Q: What are the two sequences?

A: The target is a CENP-V/GFA domain-containing protein from Halieaceae, possibly a single domain of it: MSIRGQCRCGNLQLDWHCVDLSCTPRACQCDYCREHGTTWVSKSATRVEVRVHRPALHNVVRQGSGSADFHECAHCGQVLLVTATIDGVVYGALNAALLDNPAAPPARALDYAGQDAADKLARWQQNWCYPVCFAG

The starting binder is a nanobody, numbered sequentially along its chain: QVQLVESGGGLVQPGGSLRLSCVDSRSISRYYTRNWYRQAPGKERELVAALVGIDIAYYADSVKGRFTISRDNAKNTVYLQMRDLKPEDTAVYYCNLILGRFAPDSPWGQGTQVTVSS

A model of the two together, with the target as the first chain:
Amino acid sequence: MSIRGQCRCGNLQLDWHCVDLSCTPRACQCDYCREHGTTWVSKSATRVEVRVHRPALHNVVRQGSGSADFHECAHCGQVLLVTATIDGVVYGALNAALLDNPAAPPARALDYAGQDAADKLARWQQNWCYPVCFAG
Amino acid sequence: QVQLVESGGGLVQPGGSLRLSCVDSRSISRYYTRNWYRQAPGKERELVAALVGIDIAYYADSVKGRFTISRDNAKNTVYLQMRDLKPEDTAVYYCNLILGRFAPDSPWGQGTQVTVSS
């Protein structure tokens, strides 16, 4: 079973190989995500396949400490997923608003104020999807 | 202002190799996508390769397996390593980067000429 997602124009698309339709989206508390209201969903050890139809318009932005890559479509402006490479493995969290998952529960806020960078990376390894694979 | 300077072109025999360089003199953008395009006389500019983030690379079918895009972040430089060059690779090569969320193109640089001639 897979959950599909895409940016508004369809340039960035993904298939999330997850059997749990009820994963709770989480509102990231970083300055960027708070300002934009972006919510993220993930499940450990679930594969994500990303397809890009117009690679010249696939952009990556790094936010905060520069630990994570935000994957944007430069045509429509939407951010489909965030990734981090940790020990050679690509982990990811998905923009819940762009997924075709009508069973998704409401997002809840995460408060990790005061958590240092090492704690953040360990949390991503524990909670984010992996592996994330890109294809053009 | 972002300033892109392409270099490394030249005249080369079929089967030869060249490495193109693109230097971003300001290197202040937090956007990480870098592209190589080319334009042959009488043809439209076409995407050759894109480097998205640290290591996600895309290639046009016509160059896949022969060209490699890479970067050196310490030098703010993106490279296009071209191997097994063919006459149809003759073109002016341009690098390009995405500067903003809704700004898909930066201003074009001067480009660097690659000529593959027997």

All structures here come from a model, and effects on binding are predicted by scoring them, not measured.

Q: Where is the site?

A: It centres on the target's Pro55 to Arg62, a loop and short strand, with Ala74 to Gly77 and the C-terminal Phe134 to Gly136 nearby. The binder's CDR1 lies along the strand, CDR2 reaches His58 and the C-terminus, and CDR3 covers the region around Ala74.

Q: What does A50F/I56Y do?

A: It is predicted to be very harmful. In CDR2, Ala50 grazes target Pro55 and Ile56 rests on target Phe134. Two aromatic rings may be too bulky here, though the variant has no reliable pose to show it.

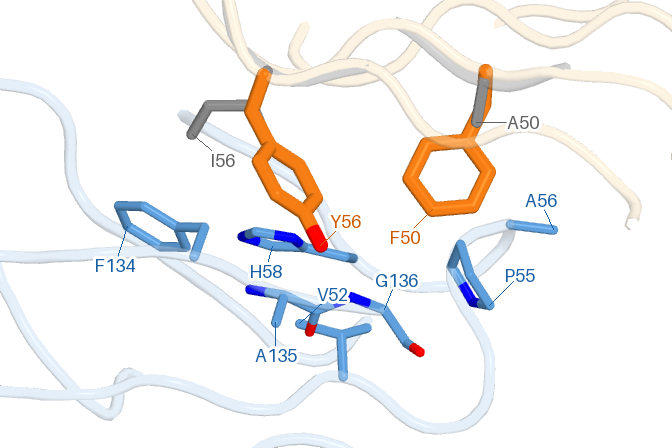
A50F/I56Y overlaid on the earlier pose near target Pro55 and Phe134, with old side chains gray, new ones orange and target residues blue. Only one of the repeated predictions is pictured each time, with dashes for its possible hydrogen bonds; the text counts only contacts that most of the models share.

Q: And V52G/Y58T?

A: It scores far below the incumbent. The binder's Val52 sits against target His58 and Val60, while its Tyr58 hydrogen-bonds to that histidine and covers target Val52, Pro55 and Gly136. The model cannot place the variant confidently; shrinking both side chains probably strips away much of CDR2's packing.

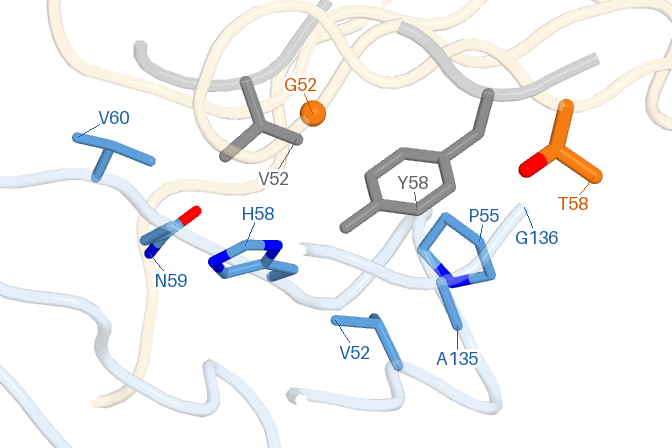
V52G/Y58T beside target Pro55, His58 and Val60.

Q: What about R30Y/Y31K/G100W?

A: A weaker binder is expected. CDR1's Tyr31 leans on target Asn59 and Val61, whereas Arg30 and CDR3's Gly100 only skim the strand. Lysine would give up the ring's flat surface, but the pose is uncertain and any of the three could be responsible.

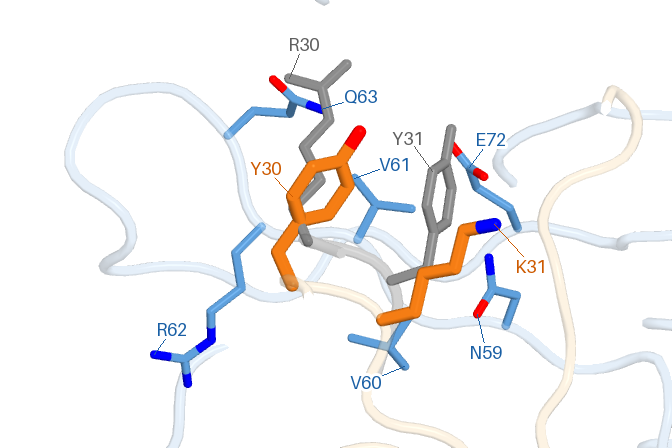
R30Y/Y31K along target Asn59 to Gln63.

Q: How does Y32L/I56V fare?

A: The predicted loss is large. Binder Tyr32 pairs its backbone with target Val60 and packs against Arg62. Leucine removes the ring, and valine shortens the side chain facing target Phe134. Either might loosen the fit, and no dependable pose emerges.

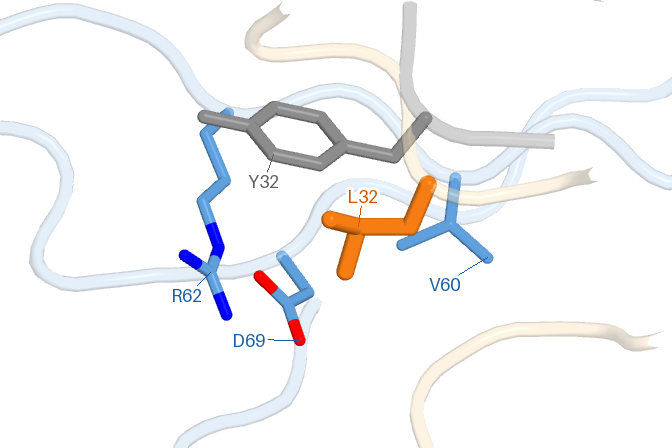
Y32L near target Val60 and Arg62.

Q: And T33E/G100N?

A: It falls far below the incumbent in score. CDR1's Thr33 hydrogen-bonds to target Asn59 and the backbone of His58, with binder Gly100 also near Asn59. Longer side chains, one charged, may crowd this polar spot, though their placement is unresolved.

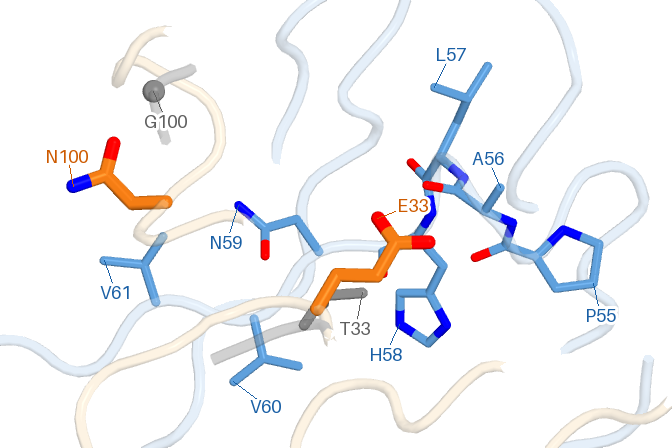
T33E/G100N overlaid on the earlier pose around target His58 and Asn59.

Q: What happens with N35L/V52D?

A: The pair is predicted to be very harmful. Binder Asn35 touches target Ala56, and leucine lacks its polar amide. Aspartate puts a charge where valine meets target His58 and Val60, which could be costly to bury. No trustworthy pose tests either idea.

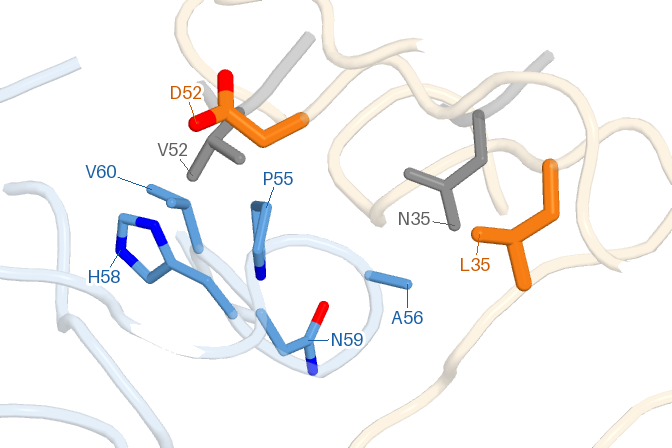
N35L/V52D near target Ala56, His58 and Val60.

Q: And I54L/P104E?

A: This is a predicted gain, and the variant becomes the incumbent. CDR2's Ile54 only brushes target Arg62, and neither Leu54 nor either residue at CDR3 position 104 holds a steady contact. The contacts do not explain the result.

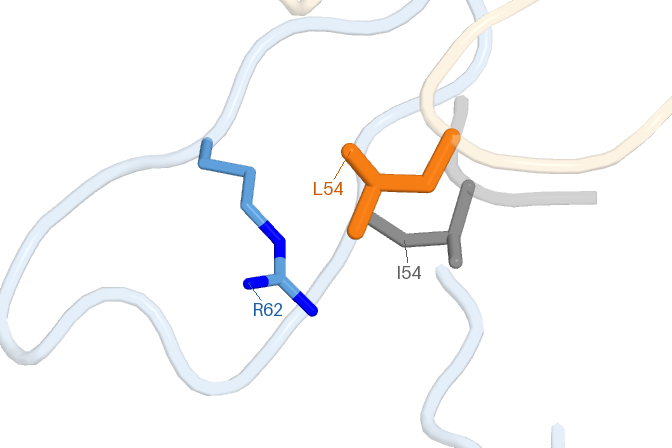
I54L near target Arg62.

Q: What does Y31F/Y58K do?

A: It is expected to be a much weaker binder, with no settled pose. Binder Tyr31, now barely reaching the strand, loses only a hydroxyl. Lysine replaces the ring spread across target Val52, Pro55 and His58, which seems the likelier cause.

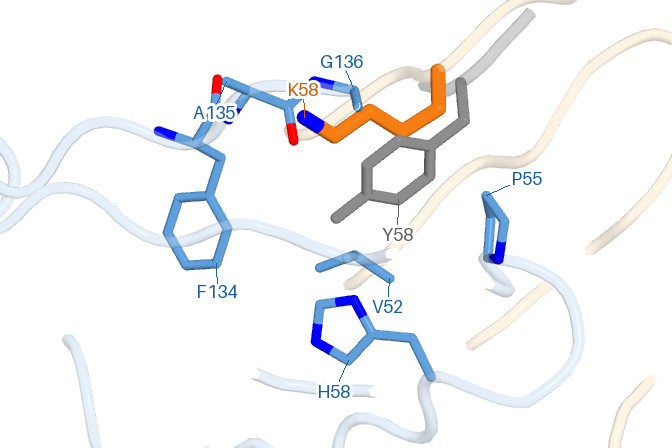
Y58K among target Val52, Pro55 and His58.

Q: And N35H/R101T?

A: A large loss is predicted. CDR3's Arg101 hydrogen-bonds to target His36 and lies against Gly77, a reach threonine probably cannot match. Histidine also adds bulk beside target Ala56. The new contacts cannot be modelled reliably.

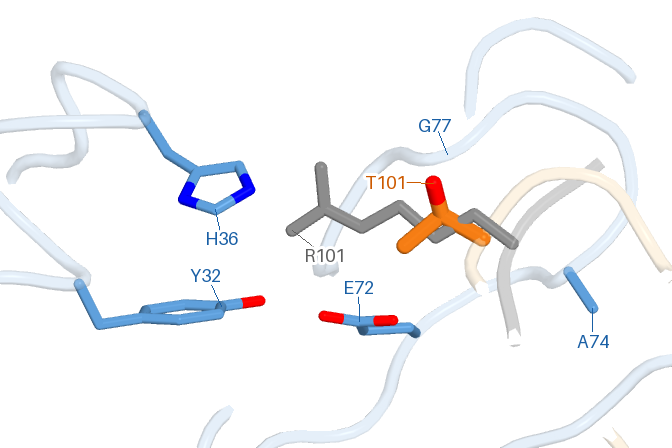
R101T near target His36 and Gly77.

Q: How about Y58I/F102L?

A: It scores far below the incumbent and lacks a convincing pose. Binder Phe102 covers target Cys76 and Gly77, and Tyr58 bonds to target His58. Both replacements are hydrophobic, so ring shape or the tyrosine hydroxyl may matter beyond mere greasiness.

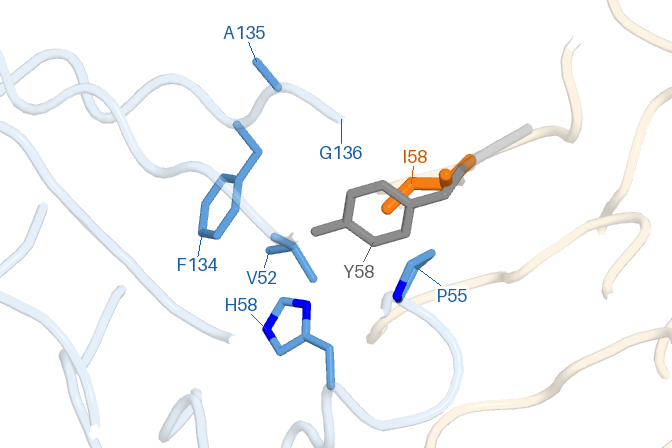
Y58I near target Pro55, His58 and Gly136.

Q: And G53N/Y58E?

A: This is predicted to be very harmful. Binder Gly53 skims target Val60 and may leave little room for a side chain. Glutamate could accept a hydrogen bond from target His58 but would hardly replace tyrosine's packing. The pose remains undetermined.

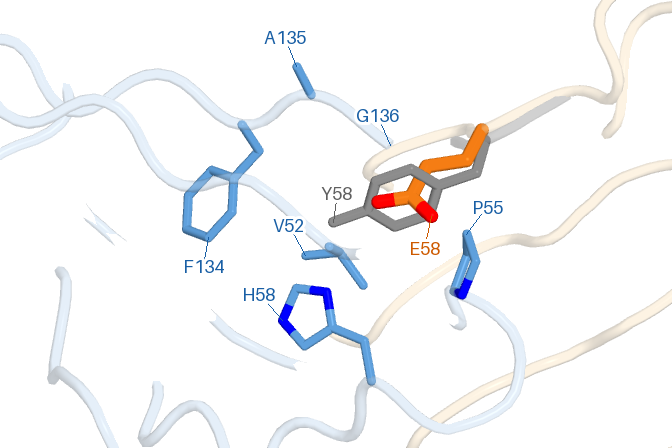
Y58E overlaid on the earlier pose near target Pro55 and His58.

Q: What of V52N/Y58W?

A: Much weaker binding is expected, without a credible pose. Asparagine makes the binder's contact with target His58 to Val60 polar, while tryptophan is larger than tyrosine and lacks its hydroxyl. An aromatic at binder position 58 is not enough in this combination.

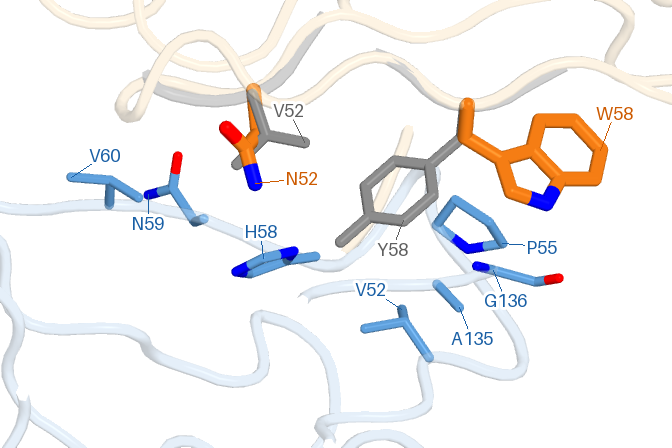
V52N/Y58W overlaid on the earlier pose near target Pro55, His58 and Val60.

Q: And N35M/I56N?

A: The predicted loss is large. Methionine puts a long nonpolar chain by target Ala56, and asparagine offers target Phe134 a polar partner in place of isoleucine. Both could be mismatches, but the model finds no firm arrangement.

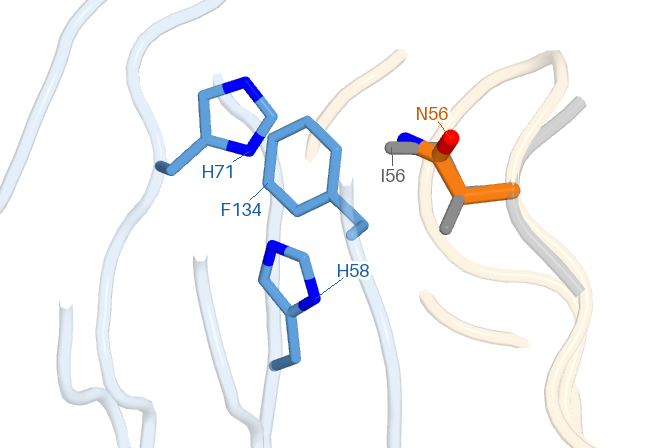
I56N overlaid on the earlier pose near target Phe134.

Q: What does Y32F/L54D/A57T do?

A: It scores above the incumbent and replaces it. Binder Tyr32 has been only grazing target Asn59; Phe32 packs on Val60 and Arg62 and restores the backbone pairing with Val60. Asp54 forms a salt bridge with target Arg62, where leucine had no steady contact. Position 57 stays clear of the target.

Elsewhere, binder Arg30 gains a backbone bond with target Arg62, Gly100 bonds to Asn59, and Ile56 reaches His58. Binder Thr33 loses a backbone bond to Asn59, and Ala50 and Val52 shed some packing. The ring and charge plausibly secure the strand together, but neither is tested alone.

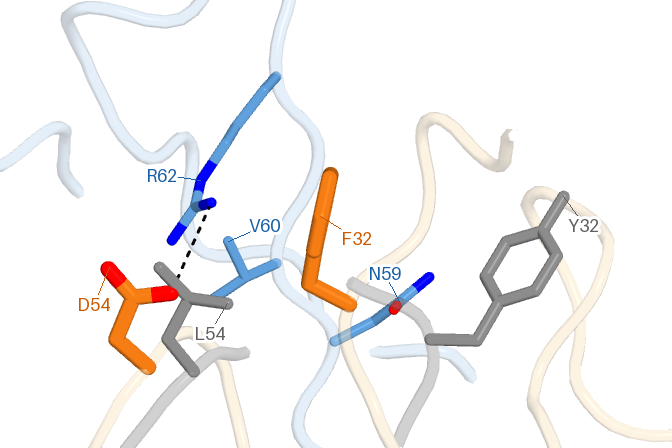
Y32F/L54D beside target Val60 and Arg62.

Q: And F32Y/D54I/A103P?

A: It is predicted to be very harmful. Binder Tyr32 only brushes the strand, Ile54 cannot form the salt bridge, and the new contacts of Arg30, Ile56 and Gly100 vanish. In CDR3, Ala103 pairs its backbone with target Ala74; proline, lacking an amide hydrogen, loses that bond and packs on Leu57 instead. Tyrosine does pair with target Val60 in the starting design, so it cannot simply be blamed.

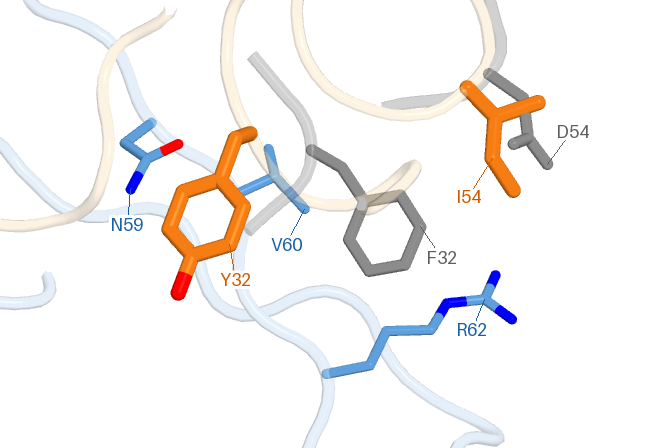
F32Y/D54I beside target Val60 and Arg62.

Q: How does G53P/I56V fare?

A: It is expected to bind far more weakly. Proline may distort CDR2 near target Val60 and Arg62, right beside binder Asp54, and valine offers less surface to target His58 and Phe134. With the pose in doubt, both remain inferences.

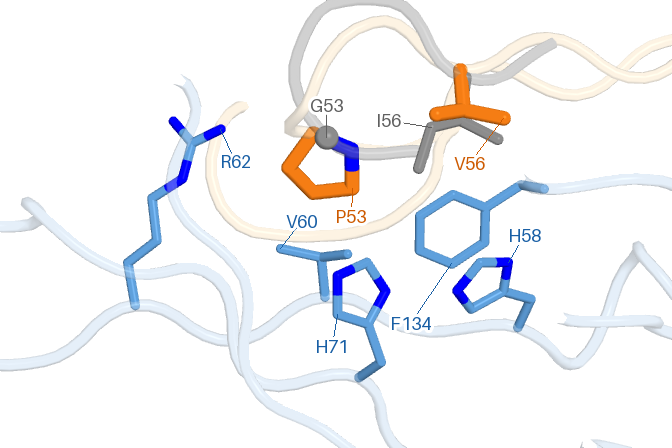
G53P/I56V overlaid on the earlier pose near target His58, Arg62 and Phe134.

Q: And R30F/R101N?

A: It scores far below the incumbent, with no reliable pose. Binder Arg30 bonds to target Arg62 through its backbone, which phenylalanine could in principle preserve. Arg101 now bonds to the backbone of target Gly77, and asparagine may be too short for that.

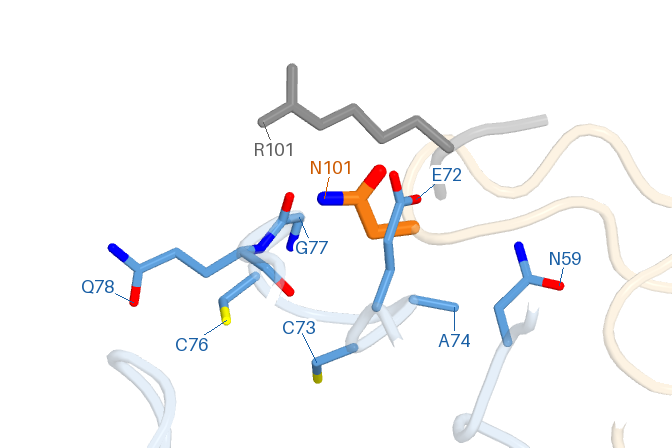
R101N overlaid on the earlier pose near target Gly77.

Q: Which design is best overall?

A: The one carrying Y32F/I54D/A57T/P104E. It scores far above the start, and its predicted interface is moderately confident.

Its sequence is: QVQLVESGGGLVQPGGSLRLSCVDSRSISRYFTRNWYRQAPGKERELVAALVGDDITYYADSVKGRFTISRDNAKNTVYLQMRDLKPEDTAVYYCNLILGRFAEDSPWGQGTQVTVSS

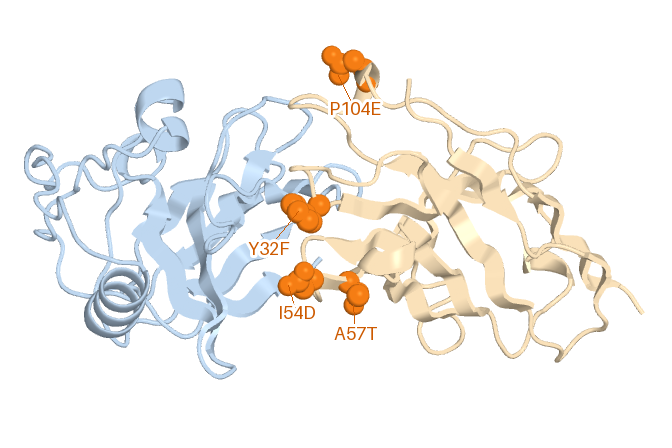
The final complex, with the target pale blue, the binder pale orange and side chains that differ from the start as orange spheres.

Q: What does this target want from a binder?

A: The predictions favor backbone pairing along its strand, from binder positions 30 and 32, with phenylalanine at 32 and aspartate at 54 meeting target Arg62. Small polar Thr33 and Asn35 supply hydrogen bonds to the stretch from target Ala56 to Val60.

In CDR2, they favor hydrophobic Val52 and Ile56 against target His58, Val60 and Phe134, and Tyr58 for both ring and hydroxyl. In CDR3, they favor long Arg101 and aromatic Phe102 near target Gly77, with a free backbone amide at 103 for target Ala74.

They disfavor replacing binder Tyr58, making 52 or 56 polar or smaller, enlarging Gly53 or Gly100, and putting proline at 103. Every variant combines mutations, so these preferences are inferences rather than isolated effects.